# Reading a Helical Face: A Nanobody Against a HEAT-Repeat Protein

## The target and its site

The target is a HEAT repeat-containing protein from Paenibacillaceae, and the sequence used may be a single domain of it. HEAT repeats are pairs of helices that stack side by side.

Target sequence: MTSREDEIDDAVMDLSKFDDDQVIQILMKVANDVSFDYMIRASAGESLAEIWLRTSSIDFIQLGSLSEVALNEALSLIKSKRISWYKTFLELFPLKVV

The binder is a nanobody, a single antibody domain that contacts its target mainly through three loops, CDR1 to CDR3.

Starting binder: EVQLVESGGGLVQPGGSLRLSCAASGFTVSNYMIAWFRQAPGKEREGVSGIYPSDGRTYYADSVKGRFTISSDNAKNTVYLQMNSLRPEDTAVYYCARYNDSPDEDDDDADNFYWGKGTLVTVSS

Predicted complex (target, then binder):
């Protein structure tokens, strides 16, 4: 990962400190944009999950629309921190989880 | 008491249509995610469609996308599933469910949804 990519990854992780709709929208766009390195897309998924966990407010439709790399990262954190959300996702989107 | 009552199921020929209704009481549908699930004999219950009635965003399982439409009438506290172009594989008991936003996190068996009793849809020639 280049120095520029490290800076972008750091910025994406730092966005988890905010919770307004514009930040959520930015993270959703980054998570689903293949022009970003897979590590950056994974970090966007993690930051989304951190925001949802901190605010106790999850959007299952947005979660289900994440790219595989971002989804796996978000689900890993959700499974460890809020098992009820993880189980709900499995019921809604059984084909997305192996 | 949270209650969901499904209606509108029945026997229909392939290619036909049915509209399912979910009348909710004990809560306001616009405060929660509402979803339809179905369970065919010998299969696990699966998600069919969901809606956030507060803003109208919806999702559909790939197997029903383009054929089924979920909607809400918030004034009537009711959610609907319009099912068109029905196929024999759509045969199932259909359940309306409200997301449970306060499950017992210490109980691995706690329900993630409040469930209706179900309504049977049979698609057969």
């Amino acid at each position: 990962m280049t120095s520029r990519e490290d800076e972008i990854d750091d910025a994406v992780m730092d966005l988890s400190k905010f919770d307004d709709d514009q930040v959520i929208q930015i993270l959703m766009k980054v998570a689903n944009d293949v022009s970003f390195d897979y590590m950056i897309r994974a970090s966007a998924g993690e930051s989304l999950a951190e925001i949802w966990l901190r605010t106790s407010s999850i959007d299952f439709i947005q979660l289900g629309s994440l790219s595989e790399v971002a989804l796996n990262e978000a689900l890993s954190l959700i499974k460890s921190k809020r098992i009820s959300w993880y189980k709900t996702f499995l019921e809604l989107f059984p084909l997305k989880v192996v | 008491e949270v209650q969901l009552v499904e209606s509108g199921g029945g026997l229909v020929q392939p290619g036909g249509s049915l509209r399912l209704s979910c009348a909710a009481s004990g809560f306001t549908v616009s405060n929660y995610m509402i979803a339809w699930f179905r369970q065919a004999p010998g299969k696990e219950r699966e998600g069919v469609s969901g809606i956030y009635p507060s803003d109208g965003r919806t999702y559909y399982a790939d197997s029903v996308k383009g054929r089924f439409t979920i909607s809400s009438d918030n004034a009537k506290n009711t959610v609907y599933l319009q099912m068109n172009s029905l196929r024999p594989e759509d045969t199932a008991v259909y359940y309306c469910a409200r997301y449970n936003d306060s499950p017992d996190e210490d109980d691995d068996d706690a329900d993630n949804f409040y469930w209706g009793k179900g309504t049977l849809v049979t698609v057969s020639s």

Residues are numbered sequentially along each chain, not by an antibody scheme. Structures and outcomes alike are computed, not measured: each verdict on binding reflects how a structure prediction model rated that variant's interface.

The site on the target combines a greasy strip (Phe60, Ile61, Trp85, Leu92, Phe93) with charged residues (Asp59, Arg82, Lys87, Glu91). In the starting model, the binder's Met33 (CDR1) lay against target Phe60 and Leu92. From CDR2, Tyr52 hydrogen-bonded to the backbone of Phe60, Arg57 formed a salt bridge with Asp59, and Tyr59 covered Ile61, Leu92 and Phe93. From CDR3, Tyr99 and Phe113 supplied aromatic surface, and Glu105 paired with Arg82. This binder served as the reference, the design against which a variant is compared.

## The aromatic residues of CDR3

The first variant carried Y99F/N112R/F113D, all in CDR3. The predicted outcome for binding was a decline, and the reference stayed. In the reference, Tyr99 rested on target Phe60 and Thr88 and hydrogen-bonded to Trp85, Asn112 met Thr88, and Phe113 covered Thr88 and Leu92. The variant's own contacts could not be placed reliably. One plausible cause is F113D, which put a negative charge beside greasy Leu92.

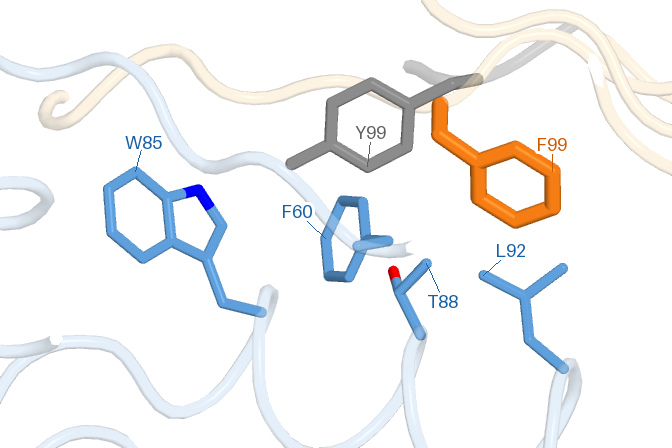
Close-up of Y99F, with the old side chain in gray, the new one in orange, and target residues Phe60, Trp85, Thr88 and Leu92 in blue. Throughout, dashed lines are the polar contacts of just the one model drawn; the text counts only contacts that most of the models share.

Next came Y52F/Y99E/N112F. According to the prediction, this variant bound the target worse than the reference, which was kept. Phenylalanine at 52 retained the ring but lost the hydroxyl with which Tyr52 had reached the backbone of target Phe60. At 99, a negative charge replaced an aromatic side chain that had lain on Phe60, probably a poor exchange. The new contacts were again too uncertain to read.

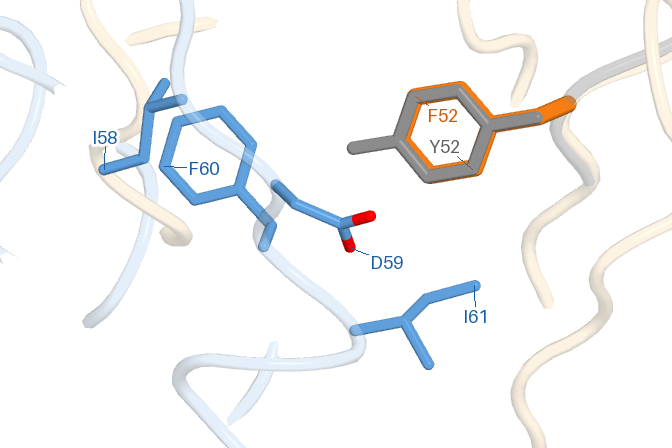
Close-up of Y52F, laid onto the earlier design's pose, with target residues Ile58, Asp59, Phe60 and Ile61.

The third variant was P103S/F113Y. Its predicted effect was weaker binding, so the reference was unchanged. Pro103 had no steady contact with the target, while Phe113 lay on Thr88 and Leu92. Tyrosine differs from phenylalanine only by a hydroxyl, which may have been unwelcome near Leu92. With no dependable model of the new contacts, the cause stayed open.

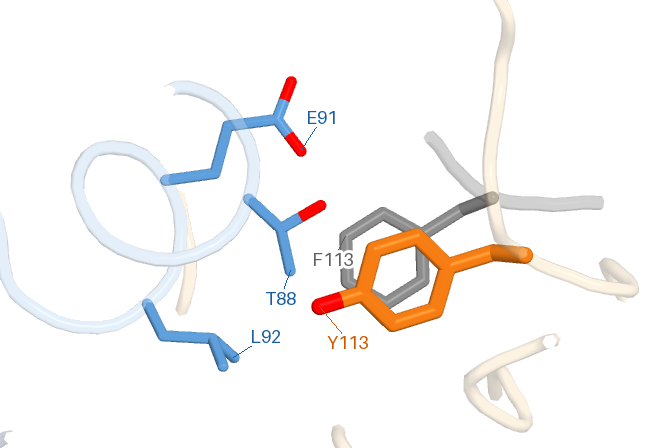
Close-up of F113Y, with target residues Thr88, Glu91 and Leu92.

Y59G/Y99F/N112S followed, and was predicted to compromise affinity for the target. The reference held. Tyr59 in CDR2 had covered target Ile61, Leu92 and Phe93, and glycine has no side chain to do so, which may account for part of the loss. Tyr99 also gave up its hydroxyl, and Asn112 became the smaller serine. The variant's interface was not modelled confidently enough to separate the three.

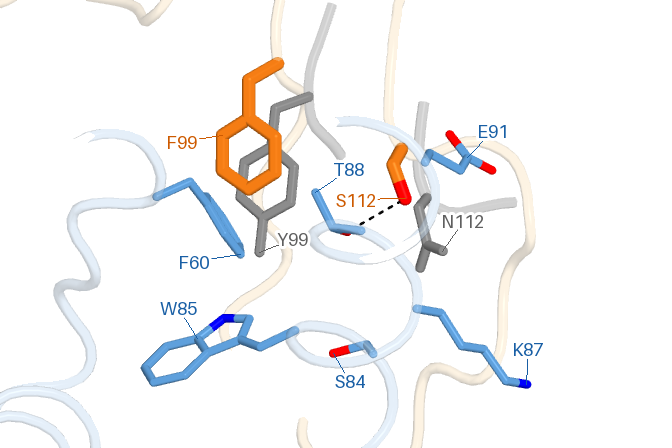
Close-up of Y99F and N112S, with target residues Phe60, Ser84, Trp85, Lys87, Thr88 and Glu91.

## Position 33 and the rim around it

M33L/R57S/E105D changed one residue in each loop. The predicted outcome was a large improvement, and this variant became the reference. Leu33 kept the contacts of Met33 with target Phe60 and Leu92 and added Ile61. The other two changes gave up salt bridges: Ser57 only grazed Ile61 where Arg57 had paired with Asp59, and Asp105 merely brushed Arg82. The binder's unchanged Asp55 also came close to Asp59, a pairing of like charges. Leucine's fit to the greasy patch may have helped, but the contacts do not explain so large a gain.

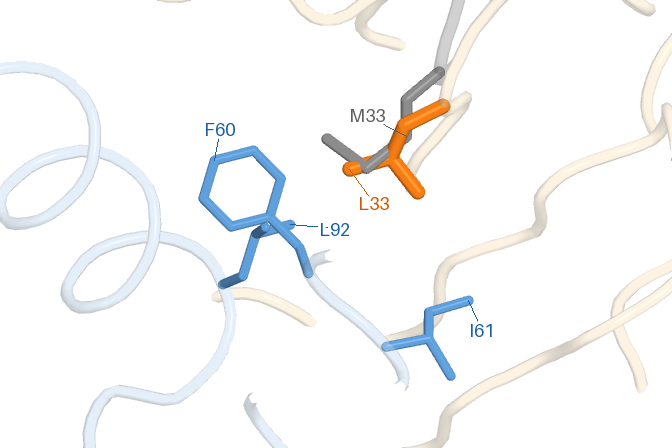
Close-up of M33L, with target residues Phe60, Ile61 and Leu92.

The next variant, Y52L/D108E/N112D, was modelled in complex with the target as seemingly a weaker binder, and the reference remained. Tyr52 had rested on target Asp59 and Ile61 and hydrogen-bonded to the backbone of Phe60. Leu52 only skimmed the first two, and its side chain cannot hydrogen-bond, a likely part of the loss. Asp112 dropped Asn112's hydrogen bond to Thr88, Glu108 touched nothing steadily, and Leu33 lost Leu92.

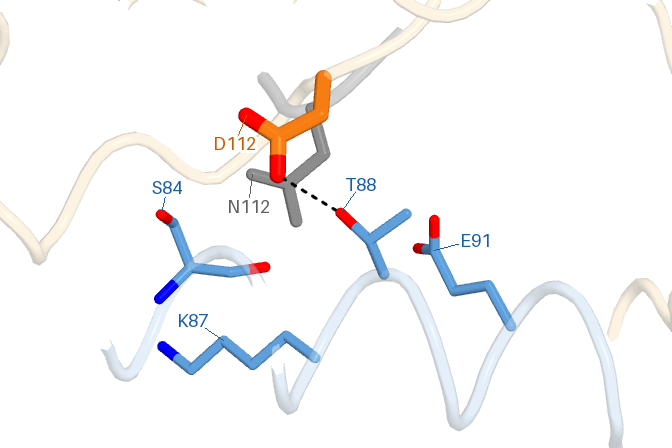
Close-up of N112D, with target residues Ser84, Lys87, Thr88 and Glu91.

T58D/D109I/F113M was also predicted to bind worse than the reference, which was retained. Ile109 gained a contact with target Lys87, and the strained approach of Asp55 to Asp59 disappeared. Against that, Met113 touched only Leu92, where Phe113 had covered Thr88, Glu91 and Leu92, and Asn112 no longer rested on Thr88. Methionine lacks the flat aromatic face of phenylalanine, which may be why it covered less. Residue 58 only grazed Ile61 before and after.

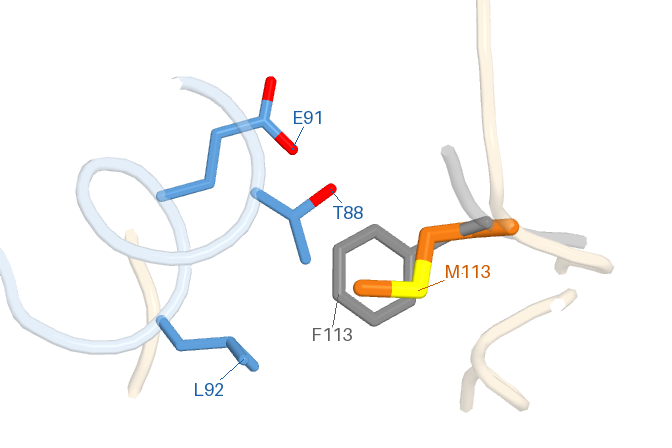
Close-up of F113M, with target residues Thr88, Glu91 and Leu92.

## Position 112 and the CDR2 loop

With T58S/A110S/N112R, the predicted effect was stronger binding, and this variant became the new reference. Arg112 kept the hydrogen bond to target Thr88, lay along Ser84 and Lys87, and formed a salt bridge with Glu91. That pairing of opposite charges is a reasonable explanation for some of the gain. Nearby, the binder's Asp101 now bridged to Arg82 and hydrogen-bonded to Trp85, while the backbone of Ser102 hydrogen-bonded to Arg82. Ser58 still only grazed Ile61, and Ser110 made no steady contact.

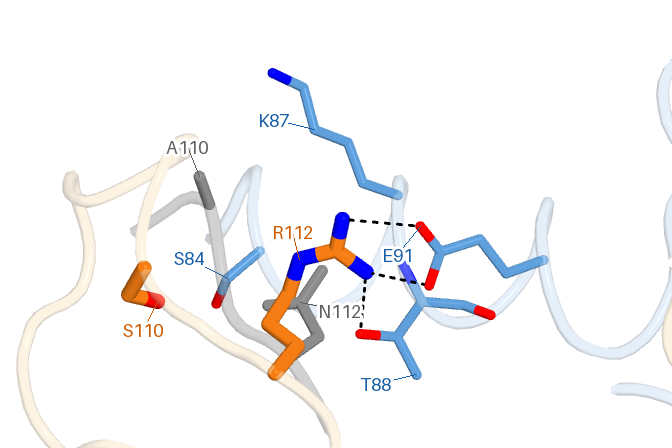
Close-up of N112R and A110S, with target residues Ser84, Lys87, Thr88 and Glu91.

S57V/S58M placed two greasier residues side by side in CDR2. The pair was predicted to compromise affinity severely, and the reference stayed. Yet Val57 rested more firmly on target Ile61 than Ser57 had, and Met58 grazed it much as Ser58 did. The listed contacts therefore do not explain the fall. Perhaps these sparsely contacted positions suit small polar residues better than greasy ones.

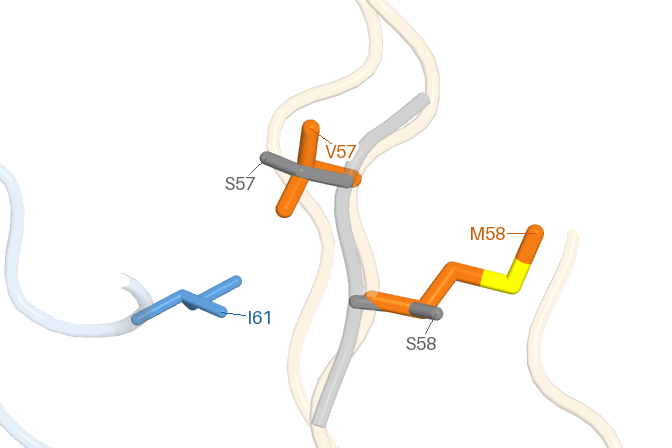
Close-up of S57V and S58M, with target residue Ile61.

For Y52K/D108E/R112G, the predicted outcome was a decline, leaving the reference in place. Lys52 gained a salt bridge with target Asp59 and stayed on Ile61, but lost the hydrogen bond to the backbone of Phe60. Glu108 lost the salt bridge that Asp108 had made with Lys87. Gly112, with no side chain, could not replace Arg112's grip on Glu91, a probable contributor. Leu33's contact with Leu92 and Asp101's links to Arg82 and Trp85 also vanished.

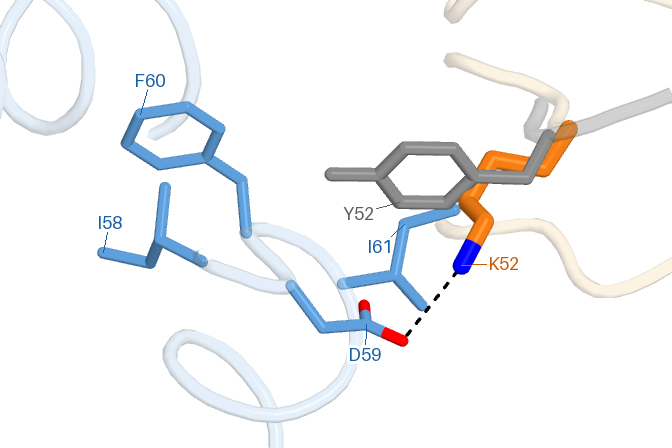
Close-up of Y52K, with target residues Ile58, Asp59, Phe60 and Ile61.

S58M/Y59W/D101I was modelled as seemingly a far weaker binder, so the reference was kept. Tyr59 had covered target Ile61, Leu92 and Phe93 and hydrogen-bonded to the backbone of Leu92. Tryptophan is also aromatic but bulkier, and its size may have been a problem there. Asp101 had bridged to Arg82 and hydrogen-bonded to Trp85, which isoleucine's side chain cannot do. The new interface was too uncertain to show which change mattered.

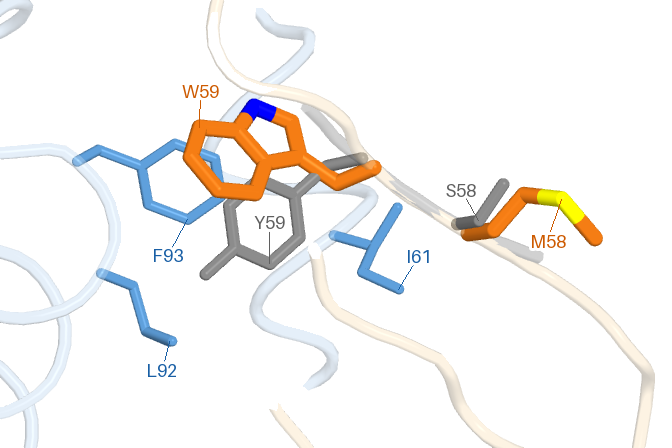
Close-up of Y59W and S58M, with target residues Ile61, Leu92 and Phe93.

S57F/Y99N/F113Y was predicted to bind far worse than the reference, which stood. Asn99 replaced a large aromatic residue that had lain on target Phe60 and Thr88, and a small polar side chain is probably a poor partner for Phe60. Phe57 brought bulk to a position that had only grazed Ile61, and Tyr113 added a hydroxyl near Thr88 and Leu92. No reliable contacts emerged for any of the three.

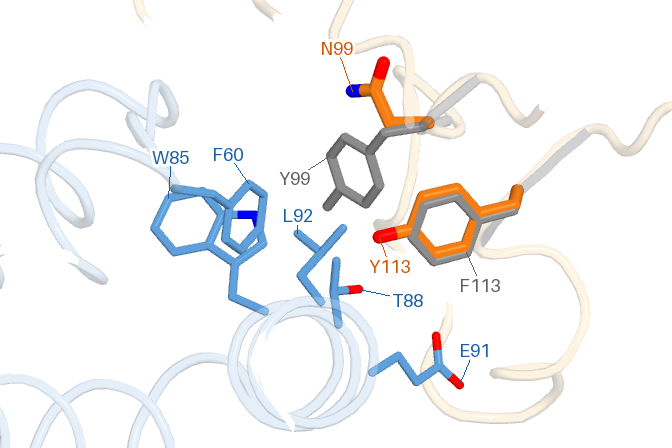
Close-up of Y99N and F113Y, laid onto the earlier design's pose, with target residues Phe60, Trp85, Thr88, Glu91 and Leu92.

For I51Y/Y52F, much weaker binding was predicted, and the reference was unchanged. Phe52 only brushed target Ile61, losing Asp59 and the hydrogen bond to the backbone of Phe60; the missing hydroxyl plausibly contributed. Tyr51 grazed Ile61 as Ile51 had. Further away, Leu33 lost Leu92, Tyr59 lost Ile61, and Asp101 lost Arg82.

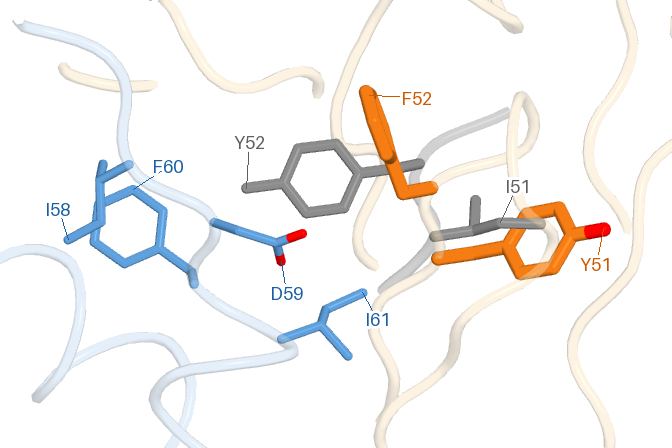
Close-up of Y52F and I51Y, with target residues Ile58, Asp59, Phe60 and Ile61.

## The centre, from CDR1 across to CDR3

L33N/R112S was predicted to compromise affinity greatly, and the reference stayed. Leu33 had rested on target Phe60 and Leu92, and a polar asparagine is likely a poor match for that greasy pair. Ser112 also lacked the charge with which Arg112 had held Glu91. Neither new residue could be placed with confidence, so their shares of the loss are unknown.

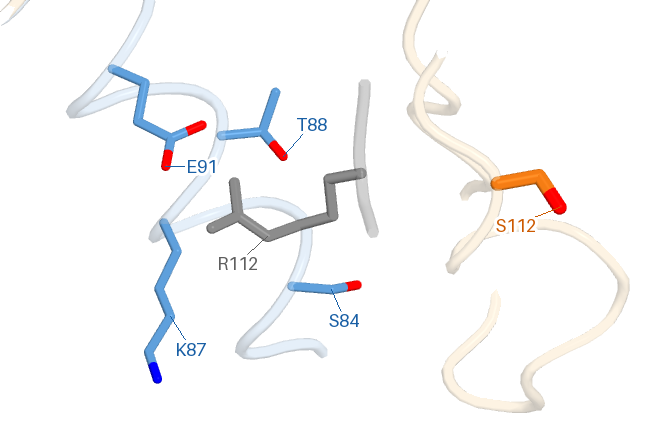
Close-up of R112S, laid onto the earlier design's pose, with target residues Ser84, Lys87, Thr88 and Glu91.

For Y99Q/D106G/F113L, the predicted outcome was a steep decline, and the reference was kept. The whole pose shifted. Gln99 held only target Phe60, losing Thr88 and Trp85, while Leu113 met Glu91 instead of Thr88 and Leu92. Tyr59 let go of Leu92, Asp101 lost Arg82, and Gly106 merely grazed Ile83. Losing aromatic surface at both 99 and 113 may have loosened the fit, but the shift prevents any firmer assignment.

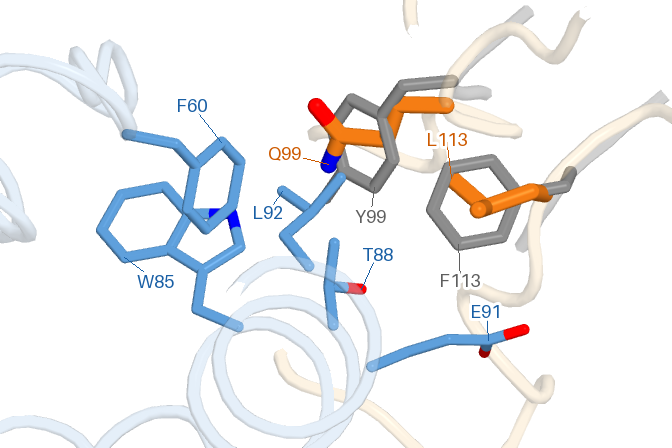
Close-up of Y99Q and F113L, with target residues Phe60, Trp85, Thr88, Glu91 and Leu92.

S58T/Y99V was modelled as seemingly no different as a binder, and the reference was not replaced. Val99 lost Tyr99's contacts with target Thr88 and Trp85 but kept Phe60 and added Leu92. A greasy side chain against two greasy residues may have offset the losses. Asp101 exchanged its side-chain links to Arg82 and Trp85 for a backbone hydrogen bond to Trp85. Asp109 gained a salt bridge with Lys87, and Ser102 lost its hydrogen bond to Arg82. Thr58 grazed Ile61 as before.

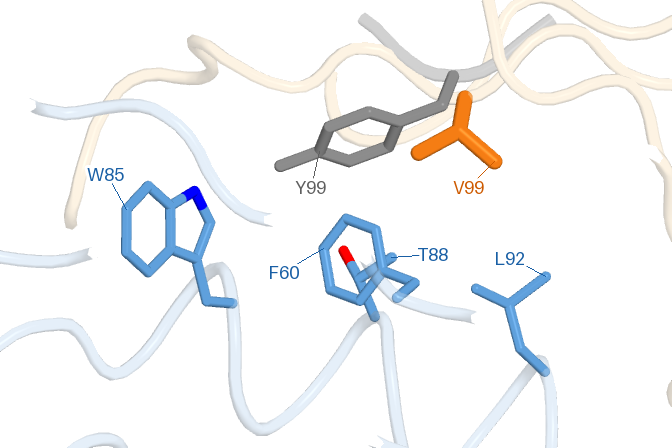
Close-up of Y99V, with target residues Phe60, Trp85, Thr88 and Leu92.

S58I/Y59V was predicted to bind far worse than the reference, which remained. Valine is much smaller than tyrosine and has no hydroxyl, so it probably could not replace Tyr59's cover of target Ile61, Leu92 and Phe93 or its hydrogen bond to the backbone of Leu92. Ile58 added greasy bulk where Ser58 had only grazed Ile61. Neither residue's new contacts were clear.

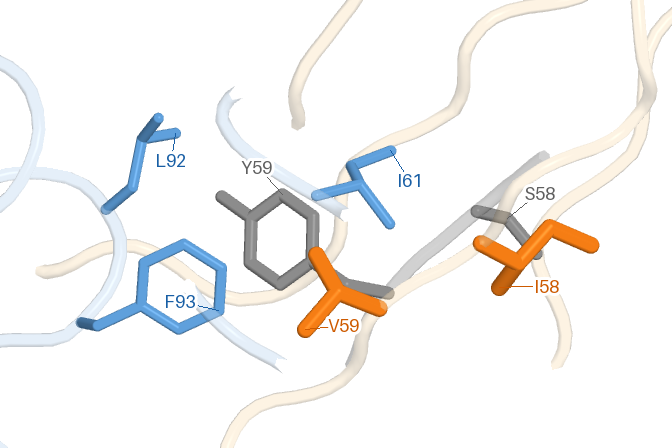
Close-up of Y59V and S58I, with target residues Ile61, Leu92 and Phe93.

The predicted effect of D105L/F113G was much weaker binding, and the reference held. Gly113 made no steady contact, as might be expected once the ring was gone. Leu105 left target Arg82 and only grazed Ser84. Tyr99 lost Phe60 and Trp85, and Asp101 lost Arg82. New links from Tyr99 to Glu91, Asp109 to Lys87, and the backbone of Asp101 to that of Ile58 did not make up for this in the prediction.

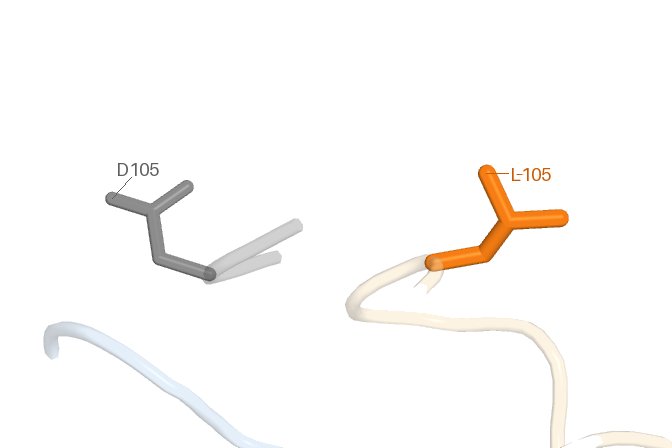
Close-up of D105L, with the old binder laid onto the new pose and no target residue near enough to be drawn.

Y99V/D101I was predicted to boost affinity for the target, and it became the reference. Val99 lay on target Phe60 and Leu92. Ile101 gave up Asp101's links to Arg82 and Trp85 but rested on Ile58 and Trp85, a greasy contact that may have helped. The backbones of Ser102 and Pro103 gained hydrogen bonds to Trp85 and Arg82 respectively, while Arg112 lost its hydrogen bond to Thr88.

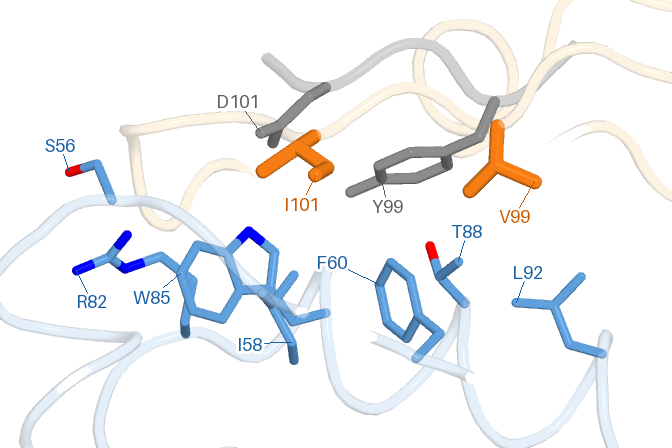
Close-up of D101I and Y99V, with target residues Ser56, Ile58, Phe60, Arg82, Trp85, Thr88 and Leu92.

## The final design

The Y99V/D101I variant was the best design overall, predicted to bind far better than the starting binder through a confidently modelled interface.

Final binder: EVQLVESGGGLVQPGGSLRLSCAASGFTVSNYLIAWFRQAPGKEREGVSGIYPSDGSSYYADSVKGRFTISSDNAKNTVYLQMNSLRPEDTAVYYCARVNISPDDDDDDSDRFYWGKGTLVTVSS

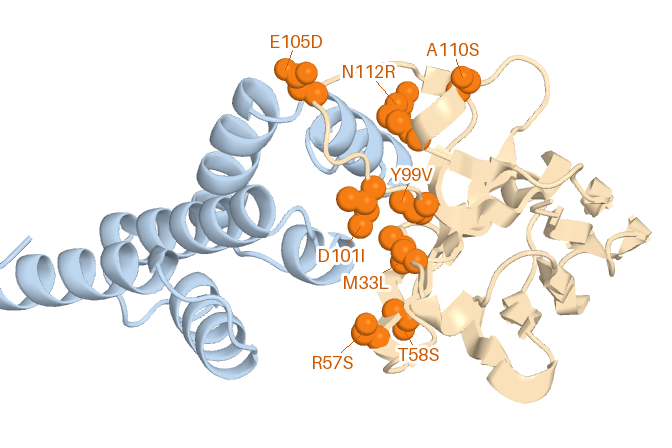
The whole final complex, with the target in pale blue, the binder in pale orange, and side chains that differ from the start as orange spheres.

## What this site asks of a binder

The predictions favor a greasy centre with well-placed charges around it. Almost every change was made in company, so these lessons describe positions more safely than single substitutions.

At the centre, position 33 favors leucine against Phe60, Ile61 and Leu92; the variant with polar asparagine there was predicted to fare far worse. Tyrosine is favored at 52 and 59, where it offers both a ring and a hydroxyl. Every variant that replaced either one declined in the predictions, including those with phenylalanine at 52 or tryptophan at 59. Phenylalanine is favored at 113, since every variant that altered it fell, even with tyrosine.

Position 99 is more permissive. Valine was compatible with equal or better predicted binding, while variants with phenylalanine, glutamate, asparagine or glutamine declined. Isoleucine at 101 suits Trp85 in the final design, although it also appeared in a variant that failed badly beside changes at 58 and 59.

At the rim, arginine at 112 can pair with Glu91, and the final model also pairs the binder's Asp107 with Lys87. Aspartate at 105 sits beside Arg82, and the variant with leucine there was predicted to do much worse. Positions 57 and 58 favor small polar residues: serine served at both and threonine was tolerated at 58, but variants with greasy residues at either fell sharply.

What to avoid, then, is polar or charged side chains facing Phe60 and Leu92, lost aromatic surface at 52, 59 or 113, and greasy bulk at 57 and 58. More salt bridges are not a goal in themselves: the variant that gave up those to Asp59 and Arg82 was still predicted to bind far better.